The target is a bacterial transcription regulator AsnC/Lrp ligand binding domain-containing protein, or possibly one domain of it.

Target sequence: MIATAYVLIKVLAGQTKRVYQRLLKTEGVVNVDAISGPYDLIATVQGTDFNTIGRLVIDSIQTIEGIGDTLTCNVITFEV

Starting antibody Fv, with heavy chain (HC) and light chain (LC) each numbered sequentially: VH: EVQLLESGGGLVQPGGSLRLSCAASGFIVGDYQMNWVRQAPGKGLEWVSSIRPNVDVSYYADSVKGRFTISRDNSKNTLYLQMNSLRAEDTAVYYCAGDNYLEQKFVWGQGTTVTVSS VL: DIQMTQSPSSLSASVGDRVTITCRSSQRLYFSVNWYQQKPGKAPKLLIFVNSNLYSGVPSRFRGSGSETDFTLTISGLQPEDSATYYCQQNGRSSWTFGGGTKVEIK

This is the structural model for those sequences.
Amino acid sequence: MIATAYVLIKVLAGQTKRVYQRLLKTEGVVNVDAISGPYDLIATVQGTDFNTIGRLVIDSIQTIEGIGDTLTCNVITFEV
Amino acid sequence: EVQLLESGGGLVQPGGSLRLSCAASGFIVGDYQMNWVRQAPGKGLEWVSSIRPNVDVSYYADSVKGRFTISRDNSKNTLYLQMNSLRAEDTAVYYCAGDNYLEQKFVWGQGTTVTVSS
Amino acid sequence: DIQMTQSPSSLSASVGDRVTITCRSSQRLYFSVNWYQQKPGKAPKLLIFVNSNLYSGVPSRFRGSGSETDFTLTISGLQPEDSATYYCQQNGRSSWTFGGGTKVEIK
Repeated sequence: MIATAYVLIKVLAGQTKRVYQRLLKTEGVVNVDAISGPYDLIATVQGTDFNTIGRLVIDSIQTIEGIGDTLTCNVITFEV
Repeated sequence: EVQLLESGGGLVQPGGSLRLSCAASGFIVGDYQMNWVRQAPGKGLEWVSSIRPNVDVSYYADSVKGRFTISRDNSKNTLYLQMNSLRAEDTAVYYCAGDNYLEQKFVWGQGTTVTVSS
Repeated sequence: DIQMTQSPSSLSASVGDRVTITCRSSQRLYFSVNWYQQKPGKAPKLLIFVNSNLYSGVPSRFRGSGSETDFTLTISGLQPEDSATYYCQQNGRSSWTFGGGTKVEIK
């Protein structure tokens, strides 16, 4: 099973393109979009489980210069 | 079903150029991360280049950087590899491969052979 | 960049045997090691993705395990059709790295 999360990212003024480009090189980051609203970027992140995603966010995403805040939203799967 | 078909391989002299094509069917090429992987005779697999889904961002192995260019044409649903300044060590079977981890879909072509010799 | 050291380079085993192939990365991996089977003259075939997930249509005798730096492909109950070369692969978003391969022969 693969765990999926959406990571919402606020960037410091003027840093959006640079952070976007760094996220495209980050392991486990499947997709990145620039968005409107209270957050500036949304990254689709995958890993072996949610703990691994949490470590990726701490070690590899939050450490990118220009990030102000992140919010991780784990994807929940329903049986249908 | 998803399929990839490579073409454009052949015999070329050192210093020459060649363009490989990879036609996709059953999926939209722009939705997958697309890759070229090569395999020299009797050797293992070597990654060559990638292009990301949905954005024009590409990556290259050091051995081909500056000589090869990956591209795609969404209107033809086709991936390309432009190979310039070819060397003998570029001799290999070239595979195209695509992945989409969100849909858990993975596809490989059957390969096209490039031979670089005088 | 990231290196994948695969062992053994070859092995010979009997039908029904349990076979283990290992792969070690030069750096901790958070996302994925994939495993492929390749028969002569054919394209690689995906067996396992993201360390331990069995790809659709792959027999359950194939099992992937491991995390961080050490990864293993296990074939339990080796079959004649499993004669092939196996590759591990680190699936980075900005590059891929393959192990050197393990040729599995049936006695």

All structures and binding outcomes here are computed predictions, with no measured affinities behind them.

The first design puts asparagine in place of HC Leu102 (CDR-H3), arginine in place of LC Ser32 (CDR-L1) and tyrosine in place of LC Ser94 (CDR-L3). It is predicted to be strongly deleterious relative to the reference, the best design so far, which here is the starting Fv. On the target, Leu102 packs against Val30, Ser94 rests on Lys25 and Ser32 grazes Glu27. The mutant cannot be placed reliably, so its contacts offer no explanation.

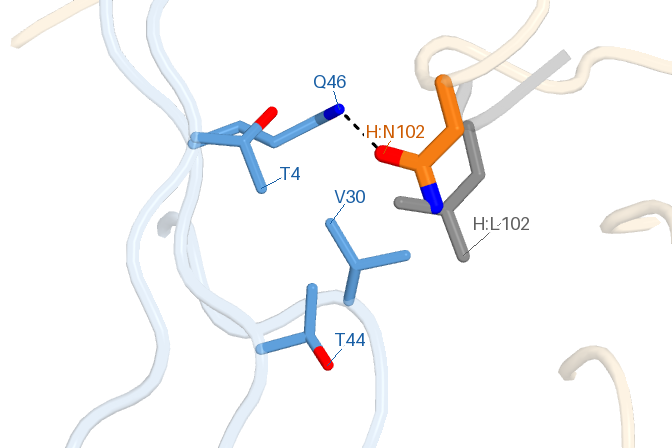
Asparagine (orange) in place of HC Leu102 (gray), with target Thr4, Val30, Thr44 and Gln46 (blue). Throughout, dashed lines are the polar contacts of just the one model drawn; the text counts only contacts that most of the models share.

Glutamate in place of HC Val57 and arginine in place of HC Tyr59, both in CDR-H2, come with leucine in place of LC Phe31 in CDR-L1. Predicted binding weakens sharply, and no dependable pose emerges. In the reference, Val57 brushes target Leu24, Tyr59 lies against target Lys25, and the Phe31 ring covers target Glu27, Gly28, Gln46 and Gly47. Leucine may cover that patch poorly, although an arginine beside the target's lysine could also be costly.

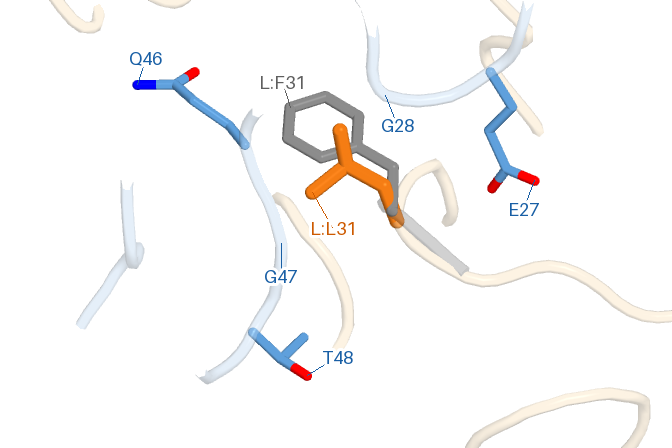
Leucine in place of LC Phe31, with target Glu27, Gly28, Gln46 and Gly47.

Next, the LC takes arginine in place of Asn53 (CDR-L2), along with phenylalanine in place of Asn91 and glycine in place of Ser94 (CDR-L3). This is predicted to be beneficial and becomes the reference. Where Asn53 lay against target Met1 and Ile2, the longer arginine hydrogen-bonds to the backbones of Met1 and Thr48. Phe91 makes no lasting contact, and Gly94 gives up target Lys25. LC Gly92 gains a backbone hydrogen bond with target Glu27, while some packing on target Ile2 and Val30 is lost. The new hydrogen bonds plausibly outweigh those losses.

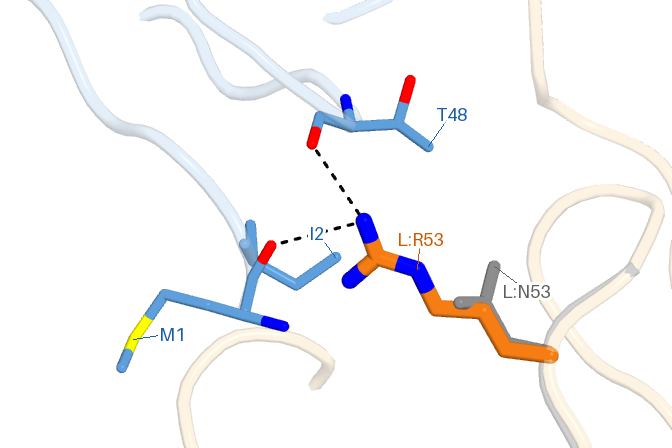
Arginine in place of LC Asn53, the old binder overlaid on the new pose, with target Met1, Ile2 and Thr48.

Arginine in place of HC Tyr101 and glutamine in place of HC Glu103 (CDR-H3), plus isoleucine in place of LC Asn51 (CDR-L2), are predicted to strengthen binding, and all are kept. Tyr101 only skimmed target Ile2 and Gln46, whereas Arg101 hydrogen-bonds to Gln46 through its own backbone. The other mutated positions have no persistent target contact before or after. HC Leu102 regains target Val30 and LC Val50 regains target Ile2, suggesting that the loops sit better overall.

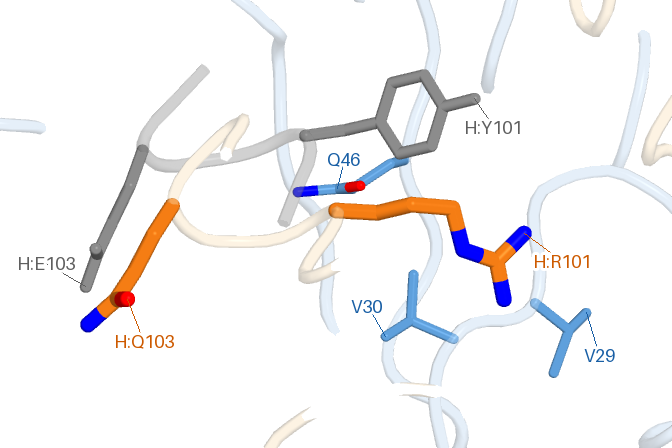
Arginine in place of HC Tyr101 and glutamine in place of HC Glu103, with target Val29, Val30 and Gln46.

An LC design has glutamine in place of Arg28 and valine in place of Tyr30 (CDR-L1), with glutamate in place of Gly92 (CDR-L3). The predicted effect is severely deleterious, leaving the binding mode unresolved. In the reference, Arg28 forms a salt bridge with target Asp59, though it also lies near the like-charged Arg55. Tyr30 hydrogen-bonds to Asp59 and spreads across target Glu27, Arg55 and Leu56. Valine lacks both that reach and the hydroxyl, and Glu92 would bring negative charge close to target Glu27. Any of these could contribute.

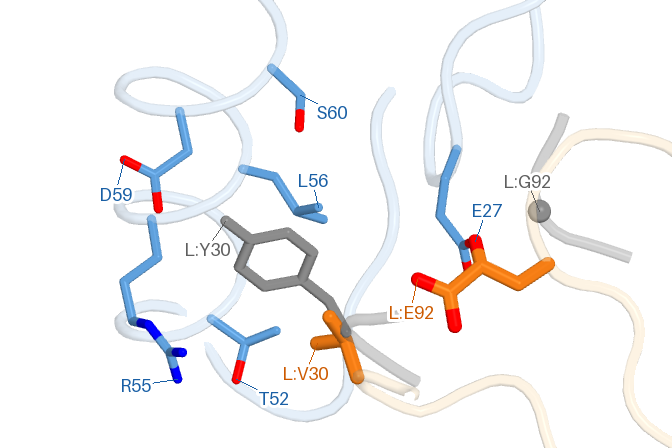
Valine in place of LC Tyr30 and glutamate in place of LC Gly92, with target Glu27, Arg55, Leu56 and Asp59.

The HC now receives tyrosine in place of Arg52 and arginine in place of Asn54 (CDR-H2), with leucine in place of Arg101 and arginine in place of Leu102 (CDR-H3). The combination is predicted to be beneficial, making it the reference. Arg52 hydrogen-bonded to the backbones of target Leu24 and Val30; Tyr52 packs against both residues and bonds to the Val29 backbone. Leu101 trades the bond to target Gln46 for hydrophobic contact with Ile2. Arg102 leaves target Val30 and only grazes Gln46, and Arg54 has no stable partner in this model. Better nonpolar packing is a possible reason for the gain.

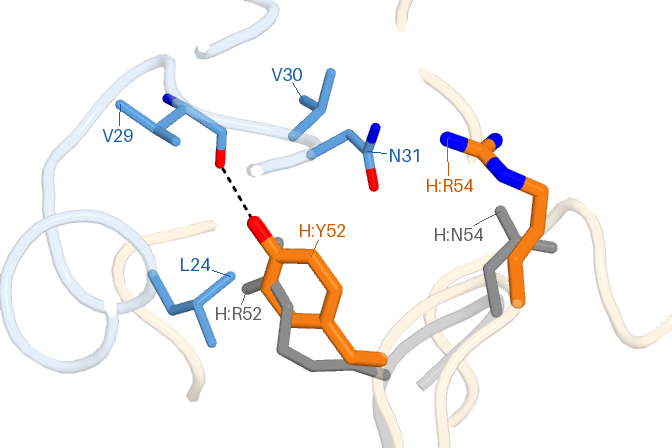
Tyrosine in place of HC Arg52 and arginine in place of HC Asn54, with target Leu24, Val29, Val30 and Asn31.

With glycine in place of HC Tyr52, tyrosine in place of LC Arg53 and tyrosine in place of LC Gly94, binding is predicted to weaken greatly. Gly52 loses the contacts with target Leu24, Val29 and Val30. Tyr53 still bonds to the target Met1 backbone but no longer holds Thr48. Tyr94 does reach target Lys25, while HC Tyr59 loses its contact there. The design appears to surrender support on both chains for little in return.

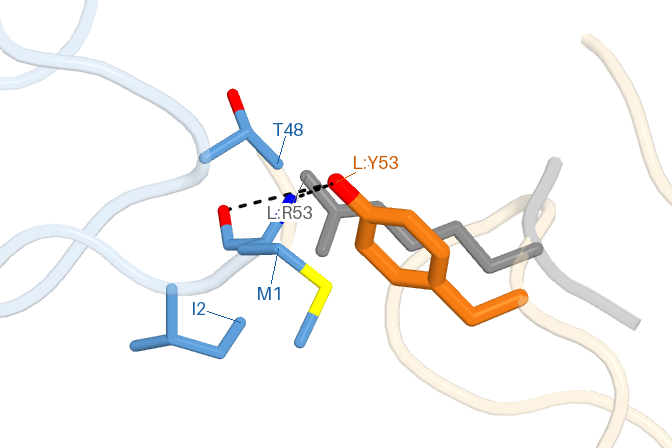
Tyrosine in place of LC Arg53, with target Met1, Ile2 and Thr48.

Another design combines isoleucine in place of HC Tyr52, arginine in place of HC Leu101, isoleucine in place of LC Leu29 (CDR-L1) and asparagine in place of LC Ser52 (CDR-L2). It is predicted to be deleterious. HC Ile52 only brushes target Leu24, without the tyrosine's hydrogen bond, and Arg101 contacts target Val30 instead of Ile2. LC position 29 stays at the fringe of target Glu27, and LC position 52 stays clear of the target. This comparison alone cannot assign the loss to a particular mutation.

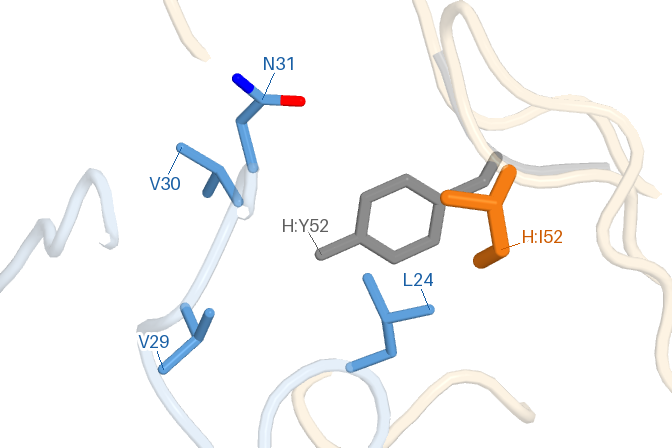
Isoleucine in place of HC Tyr52, with target Leu24, Val29, Val30 and Asn31.

Methionine in place of HC Gln104 (CDR-H3), histidine in place of LC Phe31 and aspartate in place of LC Arg53 are together predicted to be highly deleterious. Met104 preserves the contact with target Ile2. His31 keeps target Glu27 but loses Gly28, Gln46, Gly47, Thr48 and Leu56, so a smaller, polar ring seems a poor substitute. Asp53 disengages, consistent with a short carboxylate being unable to donate hydrogen bonds to the backbones of target Met1 and Thr48.

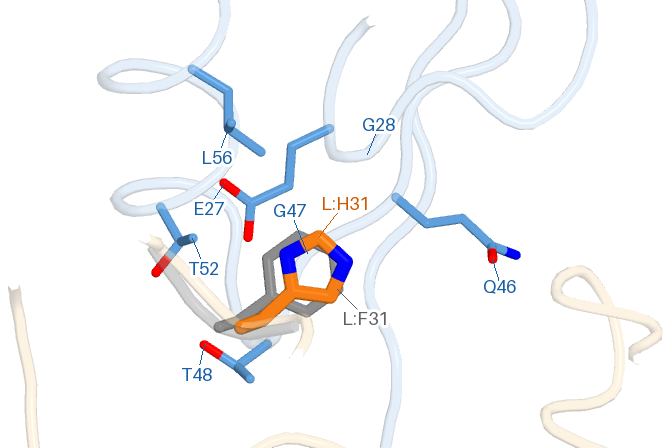
Histidine in place of LC Phe31, with target Glu27, Gly28, Gln46, Gly47, Thr48 and Leu56.

Isoleucine in place of HC Tyr52 and isoleucine in place of LC Leu29 are now tested as a pair. They are predicted to strengthen binding and enter the reference. Ile52 touches target Leu24, Val30 and Asn31 only lightly, and Ile29 still just grazes target Glu27. The gains lie nearby: HC Pro53 forms a backbone hydrogen bond to target Asn31, and LC Gly92 forms one with the target Gly28 backbone. The isoleucines may help by letting the loops settle. The earlier predicted loss with this pair therefore points to HC Arg101, LC Asn52 or both.

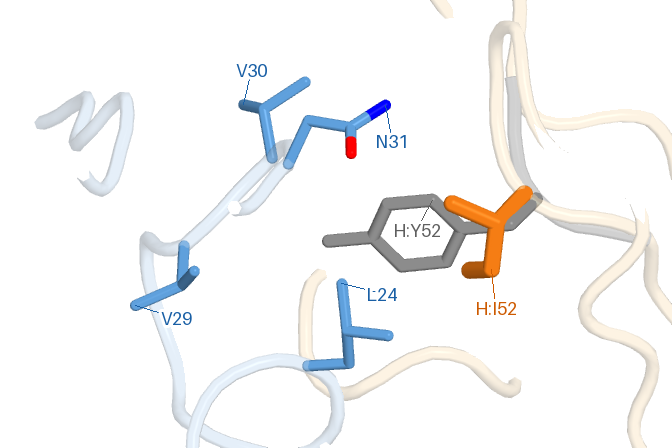
Isoleucine in place of HC Tyr52, with target Leu24, Val29, Val30 and Asn31.

Lysine in place of HC Pro53 (CDR-H2), arginine in place of HC Leu101, tyrosine in place of HC Arg102 and asparagine in place of LC Arg53 are predicted to weaken binding substantially. HC Lys53 loses the bond to target Asn31, Arg101 leaves target Ile2, and Tyr102 remains as peripheral as the arginine was. LC Asn53 reaches the target Met1 backbone but not Thr48. The bond between LC Gly92 and target Gly28 also disappears, suggesting a broadly loosened interface.

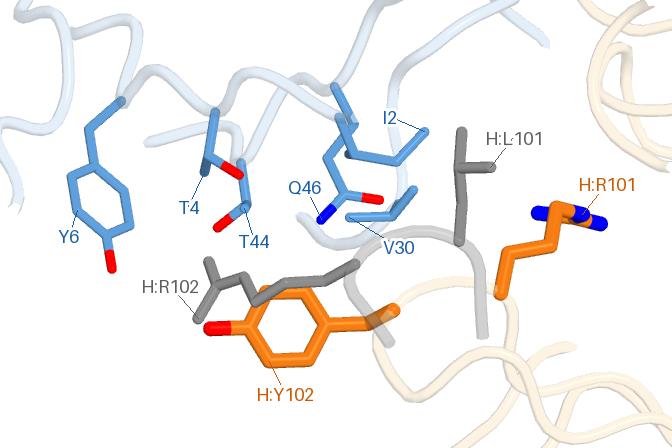
Tyrosine in place of HC Arg102 and arginine in place of HC Leu101, with target Ile2, Thr4, Val30 and Gln46.

A related design retains HC Pro53 and has threonine in place of HC Gln33 (CDR-H1), again with arginine in place of HC Leu101, tyrosine in place of HC Arg102 and asparagine in place of LC Arg53. It too is predicted to be strongly deleterious. Position 33 makes no regular contact either way, and Tyr102 merely skims target Gln46. Arg101 again abandons target Ile2, and LC Asn53 hardly touches target Met1. A new salt bridge from LC Glu68 to target Arg55 does not compensate. The mutations shared with the previous design are the likeliest cause.

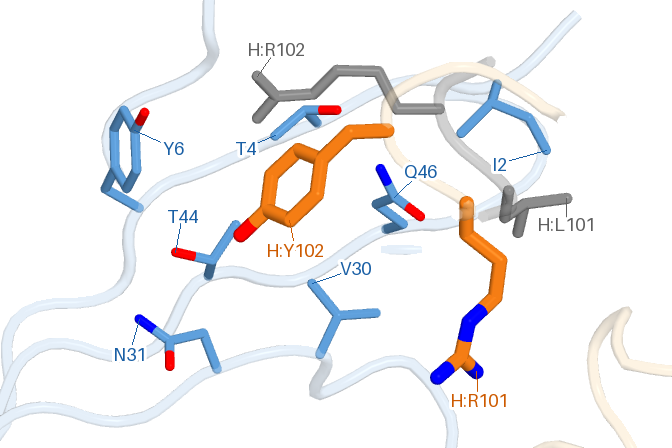
Tyrosine in place of HC Arg102 and arginine in place of HC Leu101, with target Ile2, Tyr6, Val30, Asn31 and Gln46.

Lysine in place of HC Arg54 accompanies leucine in place of LC Phe31, asparagine in place of LC Ser32 and phenylalanine in place of LC Arg93 (CDR-L3). A large drop in binding is predicted, with no trustworthy placement of the Fv. In the current reference, Arg54 forms a salt bridge with target Asp33, and Phe31, Ser32 and Arg93 all contact target Glu27, the serine through both backbone and side-chain hydrogen bonds. Disturbing so much of the glutamate's surroundings at once may be the problem.

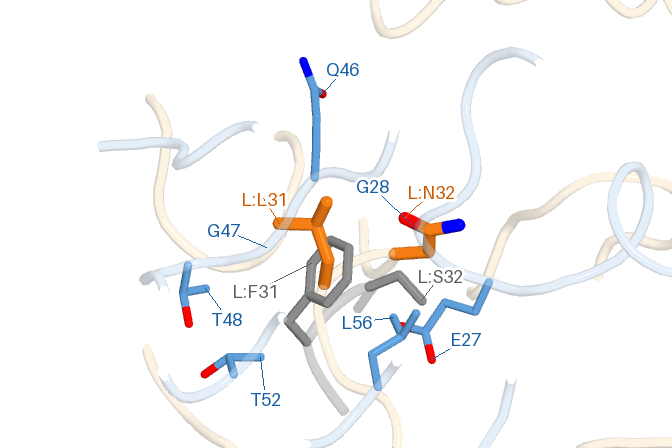
Leucine in place of LC Phe31 and asparagine in place of LC Ser32, with target Glu27, Gly28, Gln46 and Thr48.

For asparagine in place of HC Pro53, histidine in place of LC Tyr30 and glutamine in place of LC Val50 (CDR-L2), the prediction is markedly deleterious. His30 nevertheless keeps the tyrosine's target partners, and Gln50 still lies against target Thr48. HC Asn53 loses the bond to target Asn31, while HC Val57 slips off target Leu24 and HC Leu101 off target Ile2. Proline may help hold CDR-H2 in shape, but the contacts only partly explain so large an effect.

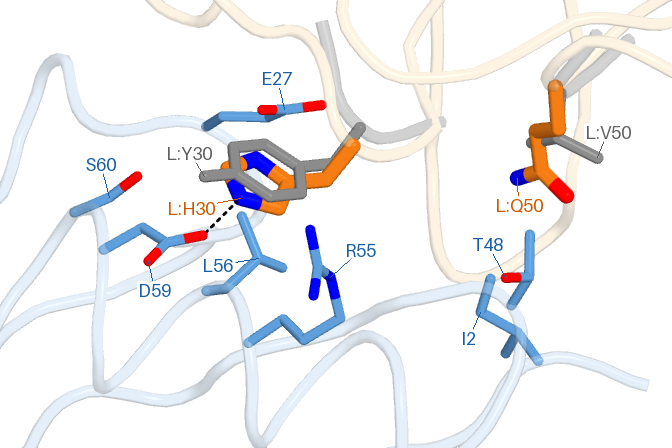
Histidine in place of LC Tyr30 and glutamine in place of LC Val50, with target Glu27, Thr48, Arg55 and Asp59.

On the LC, tyrosine in place of Arg28, lysine in place of Tyr30, glutamate in place of Arg53 and serine in place of Gly94 are predicted to weaken binding severely. The pose is too uncertain to interpret. Chemically, the design removes the salt bridge to target Asp59, swaps a ring beside target Arg55 for a positive charge, and eliminates the donor that bonded to target Met1 and Thr48. Gly94 had only a glancing contact with target Leu24.

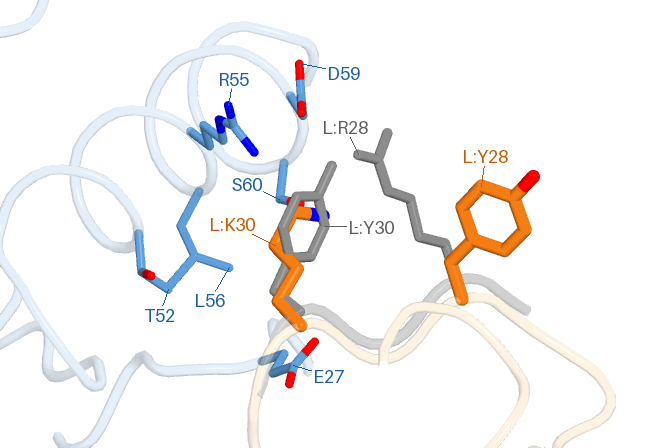
Lysine in place of LC Tyr30 and tyrosine in place of LC Arg28, with target Glu27, Arg55, Leu56 and Asp59.

Tryptophan in place of HC Tyr59, tyrosine in place of HC Arg102 and histidine in place of LC Gly92 give a design predicted to be deleterious. Trp59 covers target Leu24 as well as Lys25, and Tyr102 stays marginal. His92 lies against target Glu27 but loses the backbone bond with Gly28, and LC Arg93 shifts from target Glu27 to Val30. The added packing may not repay the loss of glycine's close approach.

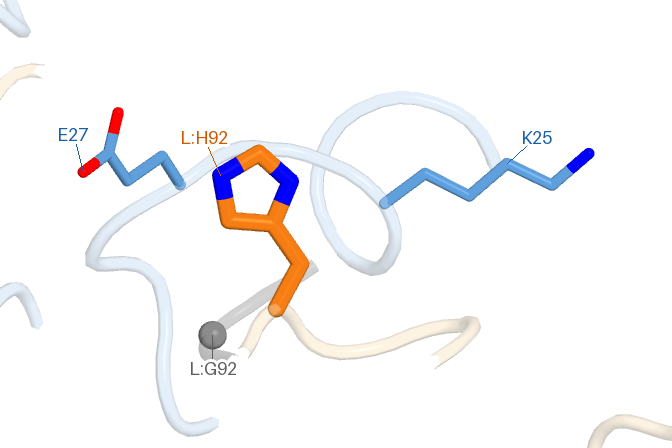
Histidine in place of LC Gly92, with target Lys25 and Glu27.

Asparagine in place of HC Leu101, paired with tyrosine in place of LC Gly92, is predicted to be strongly deleterious. No reliable complex is obtained. Asparagine removes a hydrophobic partner for target Ile2, and tyrosine adds bulk where glycine meets the target Gly28 backbone. Either could account for the result.

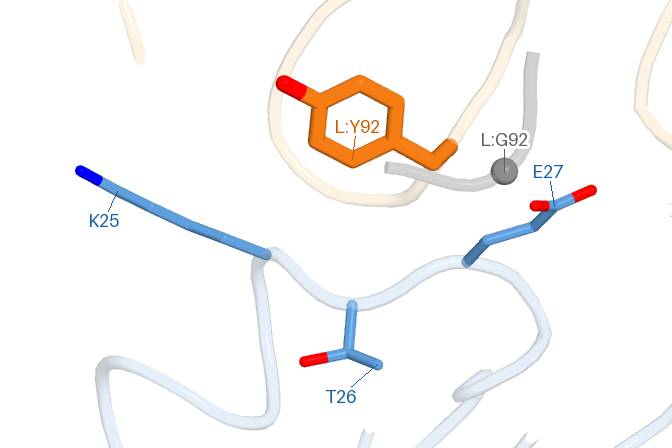
Tyrosine in place of LC Gly92, with target Lys25, Thr26 and Glu27.

The best design overall is the reference established by the isoleucine pair. It differs from the start by HC Ile52, Arg54, Leu101, Arg102 and Gln103, and LC Ile29, Ile51, Arg53, Phe91 and Gly94. Its interface is modelled with confidence, and it is predicted to bind far better than the starting Fv.

Final sequence: VH: EVQLLESGGGLVQPGGSLRLSCAASGFIVGDYQMNWVRQAPGKGLEWVSSIIPRVDVSYYADSVKGRFTISRDNSKNTLYLQMNSLRAEDTAVYYCAGDNLRQQKFVWGQGTTVTVSS VL: DIQMTQSPSSLSASVGDRVTITCRSSQRIYFSVNWYQQKPGKAPKLLIFVISRLYSGVPSRFRGSGSETDFTLTISGLQPEDSATYYCQQFGRGSWTFGGGTKVEIK

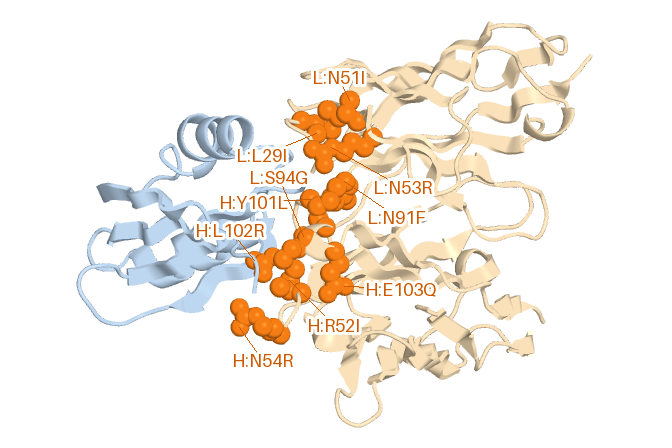
The final complex, with the target in pale blue, the binder in pale orange and the side chains that differ from the start as orange spheres.

The predictions favor a binder built around the target's Glu27–Gly28 loop, although mutations were always combined and single-position preferences remain inferences. In CDR-L1, they favor aromatic LC Tyr30 against the target helix bearing Arg55, Leu56 and Asp59, LC Phe31 stretching toward target Gln46–Thr48, and small, polar LC Ser32 bonding to Glu27. Glycine at LC position 92 allows backbone contact with the same loop.

Around this core, the models favor long, positive side chains: LC Arg53 for the backbones of target Met1 and Thr48, LC Arg28 for target Asp59, and HC Arg54 for target Asp33. The HC supplies packing through Leu101 on target Ile2, Val57 on Leu24 and Tyr59 on Lys25, with Pro53 bonding to target Asn31 and a compact Ile52 beside it.

The predictions argue against replacing the CDR-L1 aromatics, adding a side chain at LC position 92, putting an acid at LC position 53, or removing HC Pro53. Once HC Leu101 is in place, designs with a polar or charged residue there also fare worse.